# Mutating a minibinder against a Pantoea aminotransferase-fold enzyme

The target is an aminotransferase class I/II-fold pyridoxal phosphate-dependent enzyme from Pantoea, possibly a single domain of it.

Target sequence: MTEKALSSAAVAQKVSATAALYRDRRNVLLAALHARDVEVTREYDGINVWLPLCREPAALLSLMEARGWLIRAGTGFYLSELQHAIRLTPGSLSDKQSEALAQDLADALHASGNAVSLS

Starting binder sequence: SSEITDTELAILTDLKMMAPEVFEPSTSEEDTRREIRRAYYNVPPDPDEGEAPKVVDSVFQIIEDLRNN

Computed backbone of the complex, before any changes:
């Protein structure tokens, strides 16, 4: 009984505050992408943004790694069918980092001949 | 050690953002568990099929506690 336990109210507050922060950071990243003509027309995921891609992402990810971004590829069970995708996790990004990520991603999409799938 | 894990917090946060109705008492246990399972497979980088039932049960209990308080 010496372990510190969060009350239900404290858990609720922590979840609500985290969701508000992540929602704000998600919106900053999405706006930065849209400003660079990387169109994301569907809401995907709460804390992650899954970007469906037209092609297999390996070349894209190599370009992003060269610019200092480690991005995971995946198909995500959230999507209704298997699809090329990358996952972005904006909740840990400052506004400056979100702008830099969006710029580097837009450049890497063009350089690799890949694109976000519209649906 | 923490009272809720980082994975549980991430799932709860995802649910608050994507399926906030699971926090309402009127949402059935079946629907609540389905949403927890969806979130589990989309939140961690490498979800473990064998661990999924434990995580779903744990998060469901947290939600029940929140609904009652």
């Amino acid at each position: 009984m010496t372990e510190k336990a969060l009350s239900s109210a404290a858990v609720a507050q922590k979840v609500s505050a985290t969701a508000a922060l992540y929602r704000d950071r998600r919106n900053v990243l999405l706006a930065a992408l849209h400003a660079r003509d990387v169109e994301v027309t569907r809401e995907y995921d709460g804390i992650n943004v899954w970007l469906p891609l037209c092609r297999e992402p390996a070349a894209l990810l190599s370009l992003m790694e060269a610019r200092g971004w480690l991005i995971r590829a995946g198909t995500g069970f959230y999507l209704s069918e298997l699809q090329h995708a990358i996952r972005l996790t904006p909740g840990s990004l400052s506004d400056k980092q979100s702008e830099a990520l969006a710029q580097d991603l837009a450049d890497a999409l063009h350089a690799s001949g890949n694109a976000v799938s519209l649906s | 050690s923490s009272e809720i894990t980082d994975t549980e917090l991430a799932i709860l946060t995802d649910l608050k953002m994507m399926a906030p109705e699971v926090f309402e008492p009127s949402t059935s246990e079946e629907d609540t568990r389905r949403e927890i399972r969806r979130a589990y497979y989309n939140v961690p980088p490498d979800p473990d099929e064998g661990e999924a039932p434990k995580v779903v049960d744990s998060v469901f209990q947290i939600i029940e506690d929140l609904r009652n308080n």

All structures and outcomes below are predictions from a structural model, plausible but untested by experiment.

## Step 1: I4R + K16F

The template, meaning the best design so far, is initially the starting binder. Its Ile4 grazes target Val11, and its Lys16 lies against target Val15 and Ala19. The variant comes out far behind in the prediction. Phe16 keeps the same partners, but Arg4 finds none, and binder Met17 and Leu66 lose target Tyr22 and Val11, respectively. The substitutions may disturb neighbouring packing.

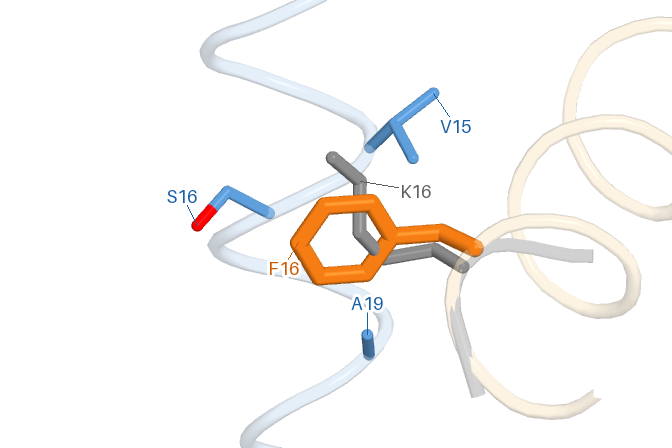
K16F beside target Val15, Ser16 and Ala19, with the old side chain gray, the new one orange and target residues blue. These views use one predicted model apiece and draw its polar contacts as dashes; the text counts only contacts that most of the models share.

## Step 2: D14E + N42L

Binder Asp14 hydrogen-bonds to the backbone of target Ile47, while Asn42 touches target Tyr78 and makes a backbone hydrogen bond to target Asn48. This pair comes out ahead in the prediction and becomes the template. Both bonds survive, and the longer Glu14 also packs against Ile47. Leu42 may suit the aromatic Tyr78 better, though neither mutation can be credited alone.

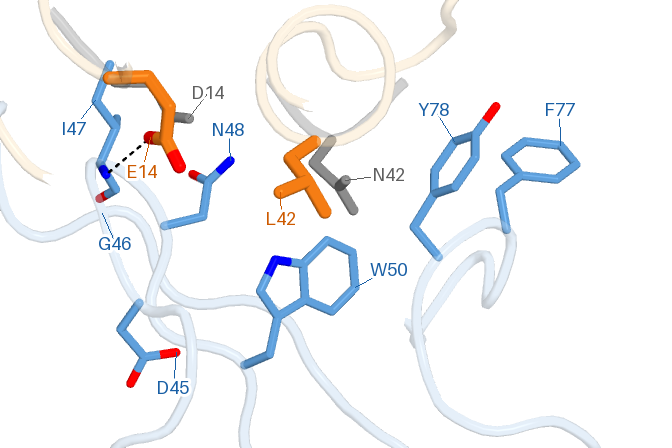
N42L and D14E with target Ile47, Asn48, Trp50 and Tyr78.

## Step 3: L9Y + L66K

Binder Leu9 rests on target Lys14 and Val15, and Leu66 on target Ser8, Val11 and Ala12. The prediction puts the variant far behind, with no reliable placement on the target. Lysine's charge is plausibly unwelcome on that largely nonpolar patch, although Tyr9 may contribute.

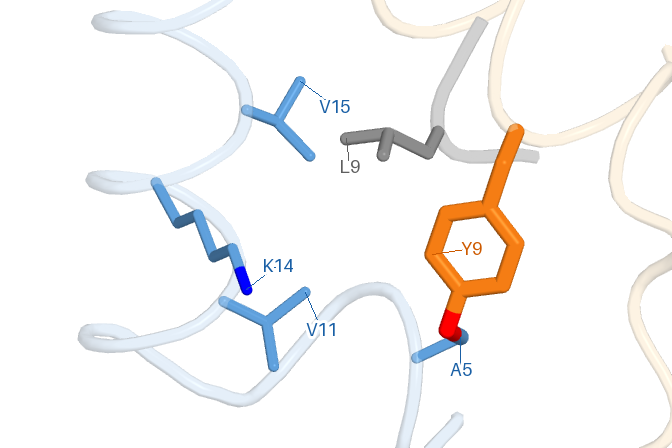
L9Y near target Val11, Lys14 and Val15.

## Step 4: S2W + E14W + M17H

Binder Ser2 has no steady partner, Glu14 holds target Ile47, and Met17 spans target Ala19, Tyr22, Arg23, Gly46 and Ile47. The result falls far behind the template, and its docking is uncertain. Tryptophan cannot reproduce glutamate's hydrogen-bond acceptance, and histidine is more polar and less pliable than methionine; either could matter.

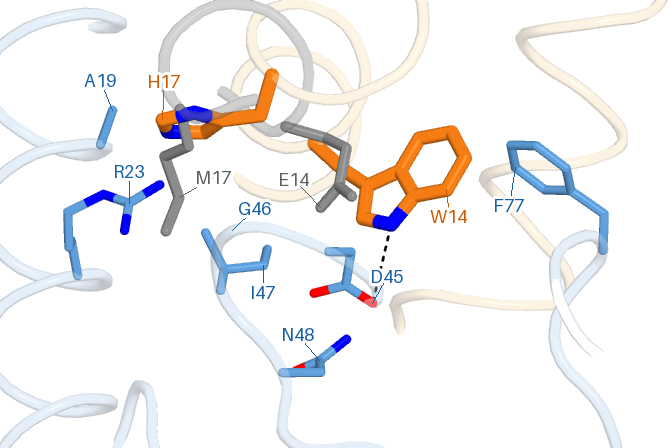
M17H and E14W near target Ala19, Arg23, Gly46 and Ile47.

## Step 5: L9R + E14F

Binder Leu9 contacts target Lys14 and Val15, and Glu14 bonds to the target's Ile47 backbone. Replacing both leaves the design far behind, without a dependable pose. Arg9 would bring positive charge near target Lys14, and Phe14 has no side-chain acceptor.

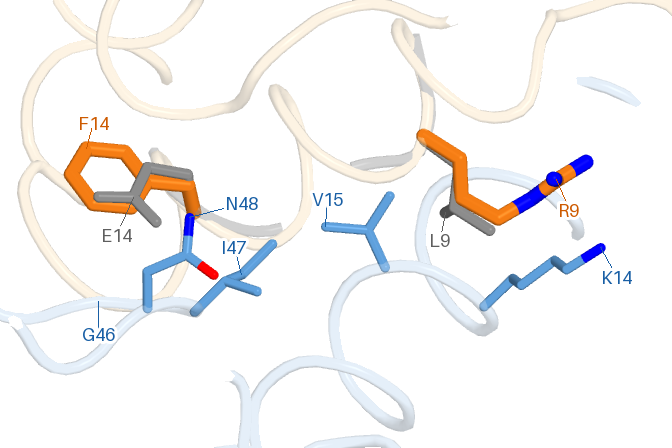
E14F and L9R, laid onto the earlier pose, near target Lys14, Val15 and Ile47.

## Step 6: I4E + L12Y + D65H

Binder Ile4 and Leu12 cover target Val11 and Val15, respectively, while Asp65 skims target Ser8. This combination comes out far behind, and the model cannot settle on a complex. Charge or extra bulk against the two valines is a possible cause.

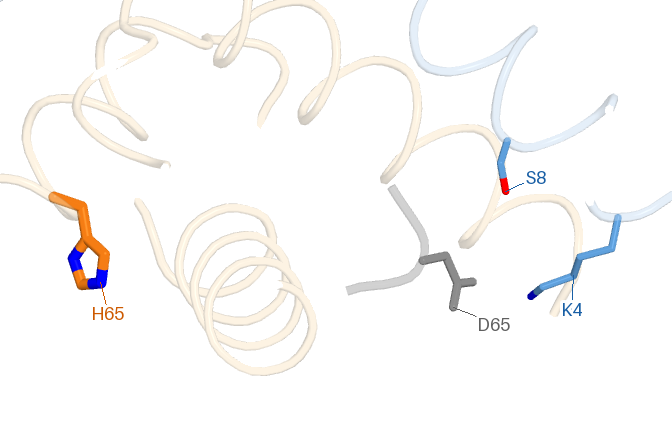
D65H, laid onto the earlier pose, near target Lys4 and Ser8.

## Step 7: E14L + I62V

Binder Glu14 both packs and hydrogen-bonds at target Ile47; Ile62 only brushes target Val11. In the prediction, the variant trails by a wide margin. Val62 changes little, while Leu14 touches target Asp45 and Ile47 without the bond. Contacts shift elsewhere too, suggesting that the bond helps seat the binder's first helix.

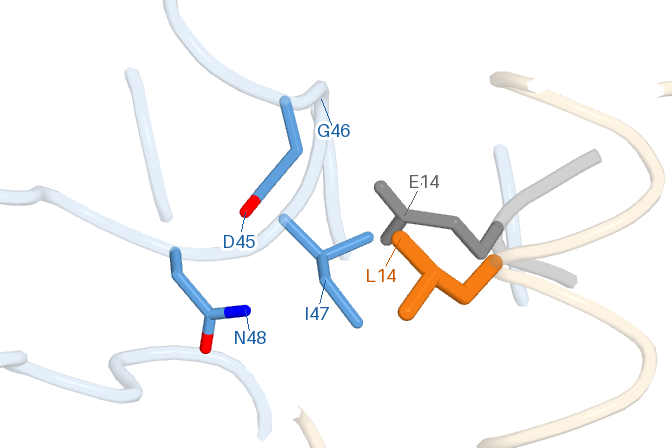
E14L beside target Asp45, Gly46, Ile47 and Asn48.

## Step 8: L9I + L42W

Binder Leu9 meets target Lys14 and Val15, and Leu42 meets target Tyr78 and Asn48. The pair comes out far behind. Trp42 keeps the backbone bond and reaches target Tyr44, Trp50, Tyr78 and Leu79, but Ile9 loses target Val15 and binder Thr13 loses target Tyr22. The broader aromatic contact may come at the expense of helix packing.

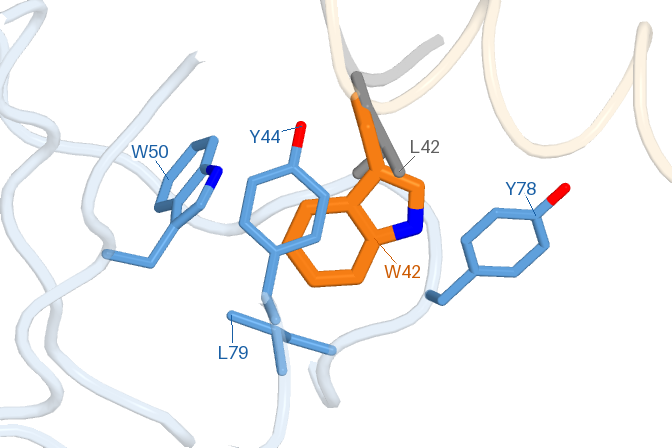
L42W among target Tyr44, Trp50, Tyr78 and Leu79.

## Step 9: E14V + L66S

Binder Glu14 bonds to target Ile47, and Leu66 covers target Ser8, Val11 and Ala12. The prediction places this variant far behind. Val14 retains only packing, Ser66 has no steady contact, and the binder shifts. Weakening two separate anchors probably lets it slip.

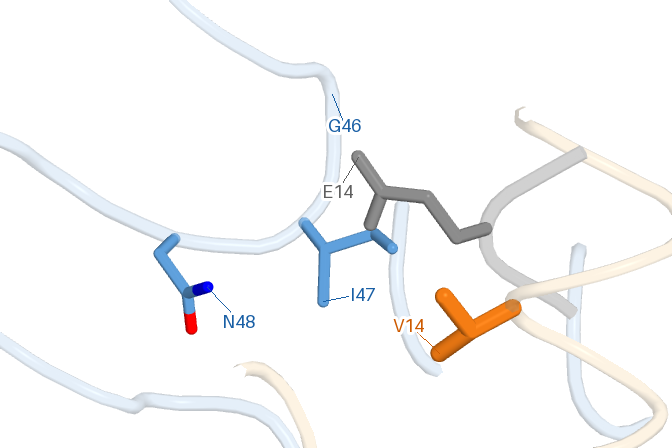
E14V beside target Gly46, Ile47 and Asn48.

## Step 10: T13V + M18S

Binder Thr13 sits among target Thr18, Ala19, Tyr22 and Ile47, while Met18 lies on target Tyr44, Asp45 and Gly46. The design comes out ahead, and both mutations are carried forward. Val13 adds target Val15, whereas Ser18 only skims methionine's former partners. Exchanging threonine's hydroxyl for a methyl likely suits this mostly nonpolar pocket, though the smaller Ser18 may also help.

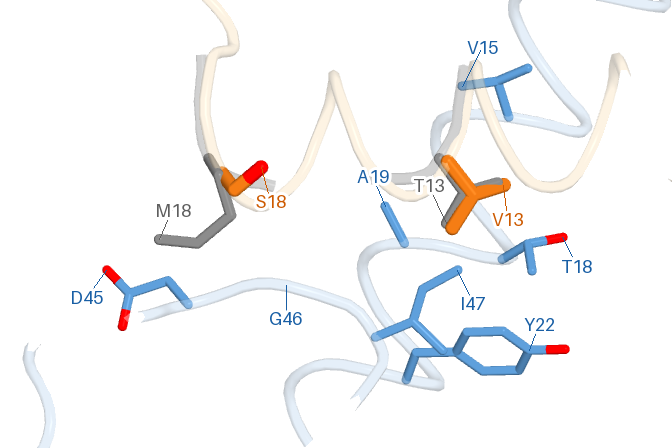
T13V and M18S with target Val15, Ala19, Tyr22, Asp45 and Ile47.

## Step 11: K16G + L42N + D46S

Binder Lys16 lies on target Val15 and Ala19, Leu42 now contacts target Tyr44, Trp50 and Tyr78, and Asp46 forms a salt bridge with target Arg72. The variant finishes far behind the new template. All these side-chain contacts vanish, although Asn42 keeps backbone bonds to target Asn48 and Arg87. Glycine may also destabilize the binder's helix.

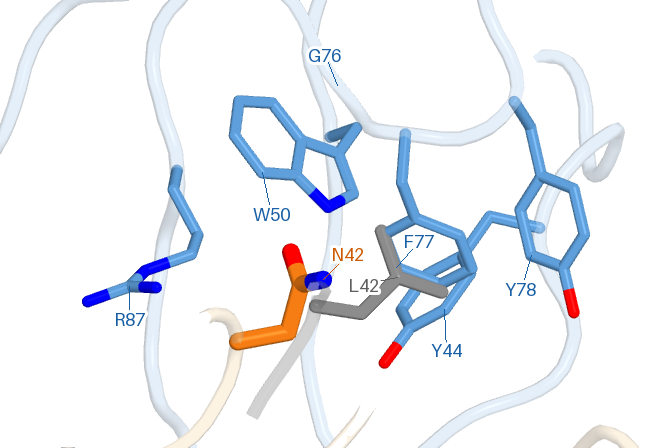
L42N near target Tyr44, Trp50, Tyr78 and Arg87.

## Step 12: L9F + Y41F

Binder Leu9 touches target Lys14, and Tyr41 leans on target Phe77. Together the mutations come out far behind, with no trustworthy pose. Position 9 grows and position 41 loses a hydroxyl, but the contacts do not explain the setback.

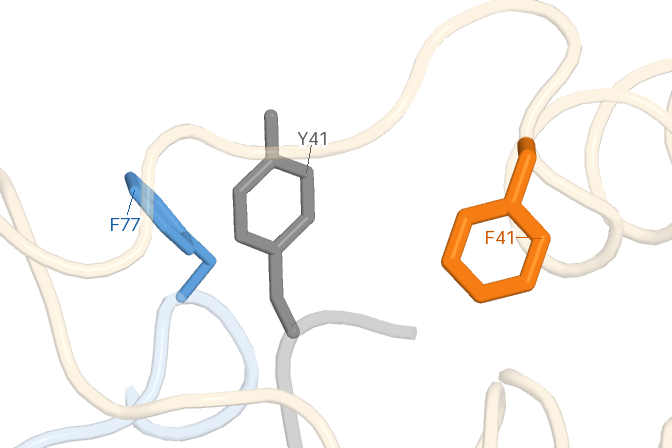
Y41F, laid onto the earlier pose, beside target Phe77.

## Step 13: L42R + D65E

Binder Leu42 nestles against target Tyr44, Trp50 and Tyr78, and Asp65 grazes target Ser8. The variant comes out about level, so the template stays. Glu65 remains peripheral, and Arg42 keeps only the backbone bond to target Asn48. Packing against those aromatic rings therefore appears dispensable here.

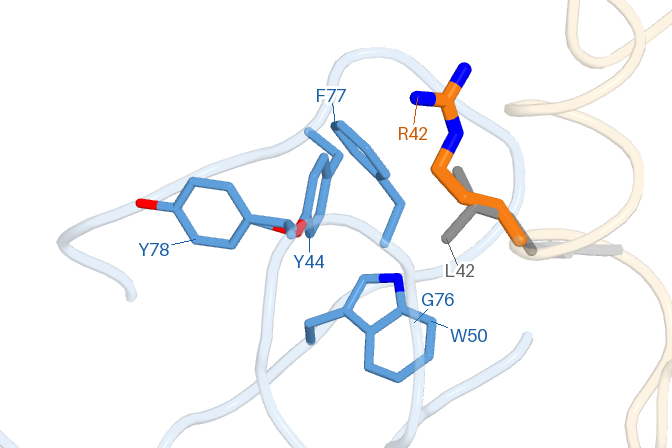
L42R near target Tyr44, Trp50 and Tyr78.

## Step 14: M17L + L42I + I62A

Binder Met17 reaches target Tyr22 and nearby residues, Leu42 meets the aromatic cluster, and Ile62 brushes target Val11. The prediction leaves this design behind. Leu17 misses Tyr22, Ile42 retains only backbone bonds, and Ala62 loses contact. Methionine's reach may matter, but the effects cannot be separated.

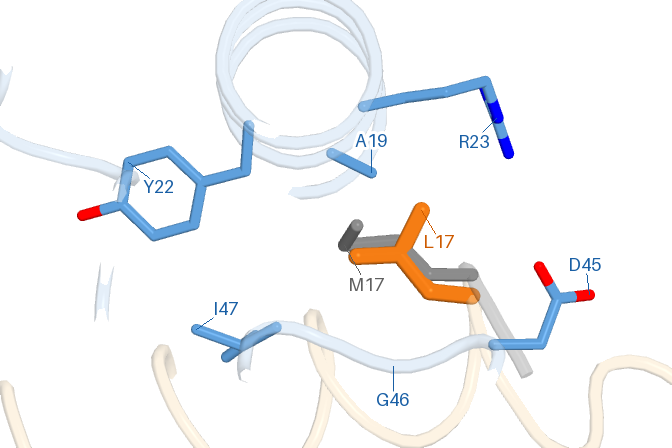
M17L among target Ala19, Tyr22, Arg23, Gly46 and Ile47.

## Step 15: E14S + P44L

Binder Glu14 now hydrogen-bonds to target Tyr44 as well as the Ile47 backbone, while Pro44 lightly touches target Arg87. This pair comes out behind. Leu44 stays marginal, and Ser14 makes neither bond, probably because it is too short. Binder Asp46 also loses its bridge to target Arg72.

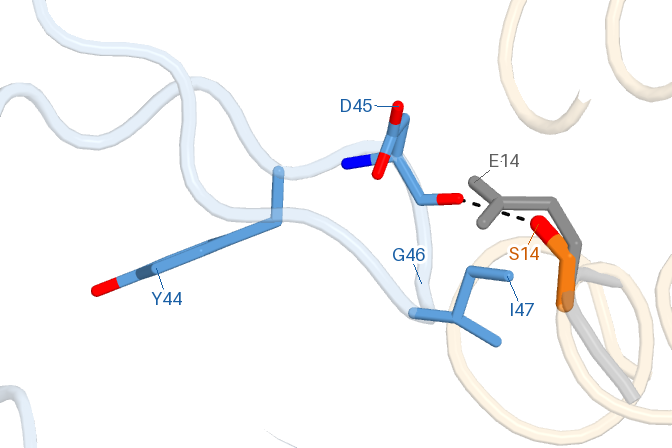
E14S near target Tyr44, Asp45, Gly46 and Ile47.

## Step 16: E3N + L9F + V43A

Binder Glu3 has no steady partner, Leu9 touches target Lys14, and Val43 skims target Ile47 and Arg87. The combination comes out ahead in the prediction and becomes the template. Asn3 remains free, Phe9 spreads over target Lys14, Val15 and Thr18, and Ala43 makes a backbone bond to target Asn48. The ring plausibly covers the target helix better. Since L9F also appears in step 12, that setback may reflect Y41F, or Phe9 may need its present companions.

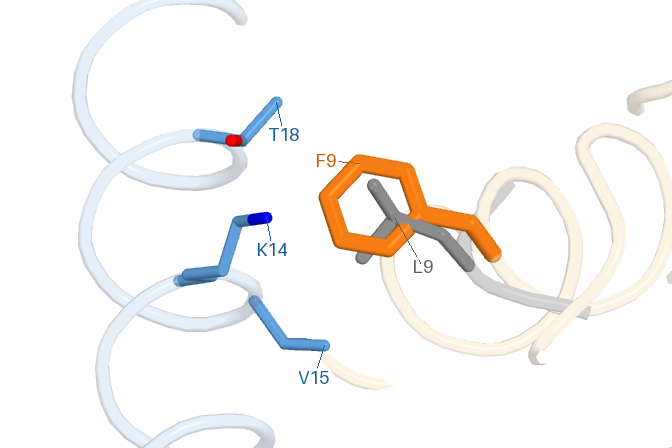
L9F against target Lys14, Val15 and Thr18.

## Step 17: V13Y + E14N + L66A

Binder Val13 fills the pocket by target Tyr22, Glu14 bonds to target Tyr44 and Ile47, and Leu66 covers the patch around target Val11. The variant drops far behind and has no convincing pose. Tyrosine may crowd the pocket, while asparagine and alanine may fall short of their partners.

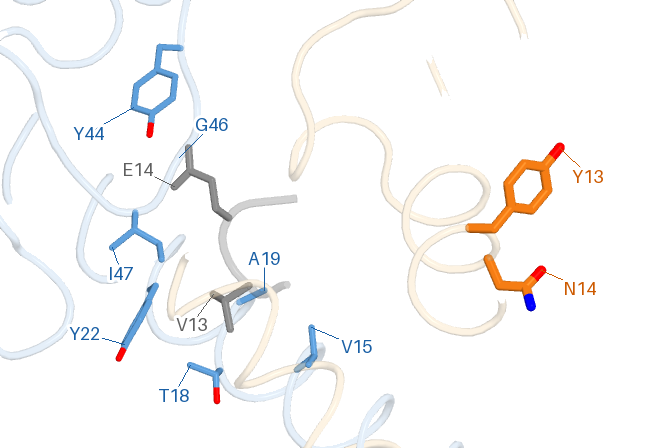
V13Y and E14N, laid onto the earlier pose, near target Ala19, Tyr22, Tyr44 and Ile47.

## Step 18: R38K + L42I

Binder Arg38 grazes target Tyr44, and Leu42 packs against target Tyr44 and Trp50. In the prediction, the pair comes out behind. Lys38 has no steady partner, and Ile42 trades those rings for target Tyr78 while keeping its bond to target Asn48. Because arginine is tolerated at 42, isoleucine's branching near the backbone, or R38K, seems a likelier cause than lost packing.

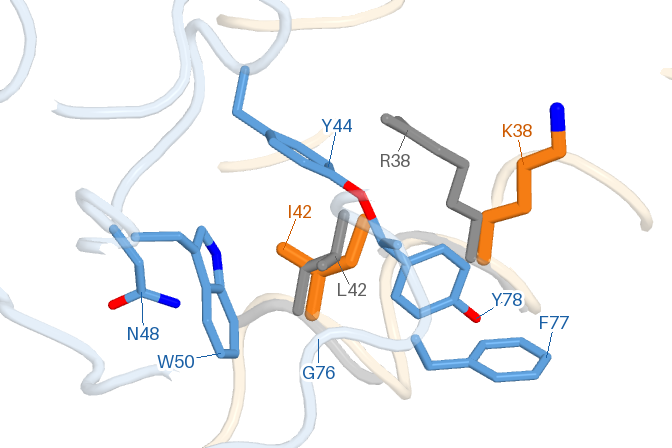
L42I and R38K near target Tyr44, Asn48, Trp50 and Tyr78.

## The resulting design

The best design is the template from step 16, carrying E3N + L9F + T13V + D14E + M18S + N42L + V43A. It comes out far ahead of the starting binder, with a confidently predicted interface.

Final binder sequence: SSNITDTEFAILVELKMSAPEVFEPSTSEEDTRREIRRAYYLAPPDPDEGEAPKVVDSVFQIIEDLRNN

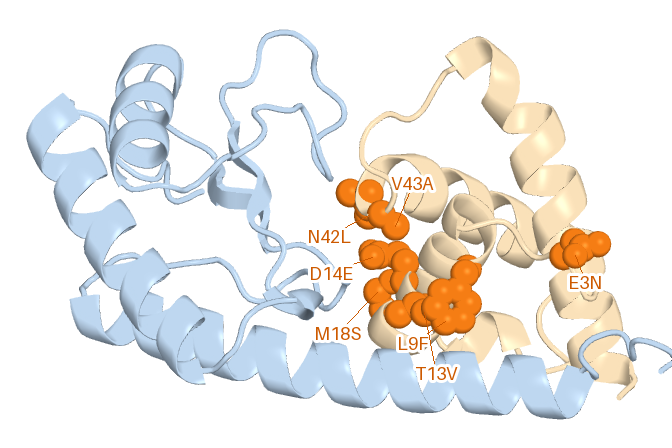
The whole final complex, with the target pale blue, the binder pale orange and side chains that differ from the start as orange spheres.

## What this target wants from a binder

The predictions favor nonpolar coverage of the target helix running from Ser8 to Arg23. Binder Ile4, Phe9, Leu12 and Leu66 supply it, along with a compact Val13, a flexible Met17 and the hydrocarbon stem of Lys16.

At binder position 14 they favor glutamate, which hydrogen-bonds to target Tyr44 and the Ile47 backbone. Binder residues 42 to 45 make backbone bonds to target Asn48 and Arg87, and Asp46 pairs with target Arg72. Leucine suits position 42, with arginine apparently tolerated, and small residues fit at 18 and 43.

Because the mutations come in groups, the cautions are inferences. The predictions discourage replacing Glu14, shrinking or charging Leu66, putting charge at positions 4 or 9, crowding position 13, and placing isoleucine or tryptophan at 42. Extra contacts at one site are not enough to put a design ahead.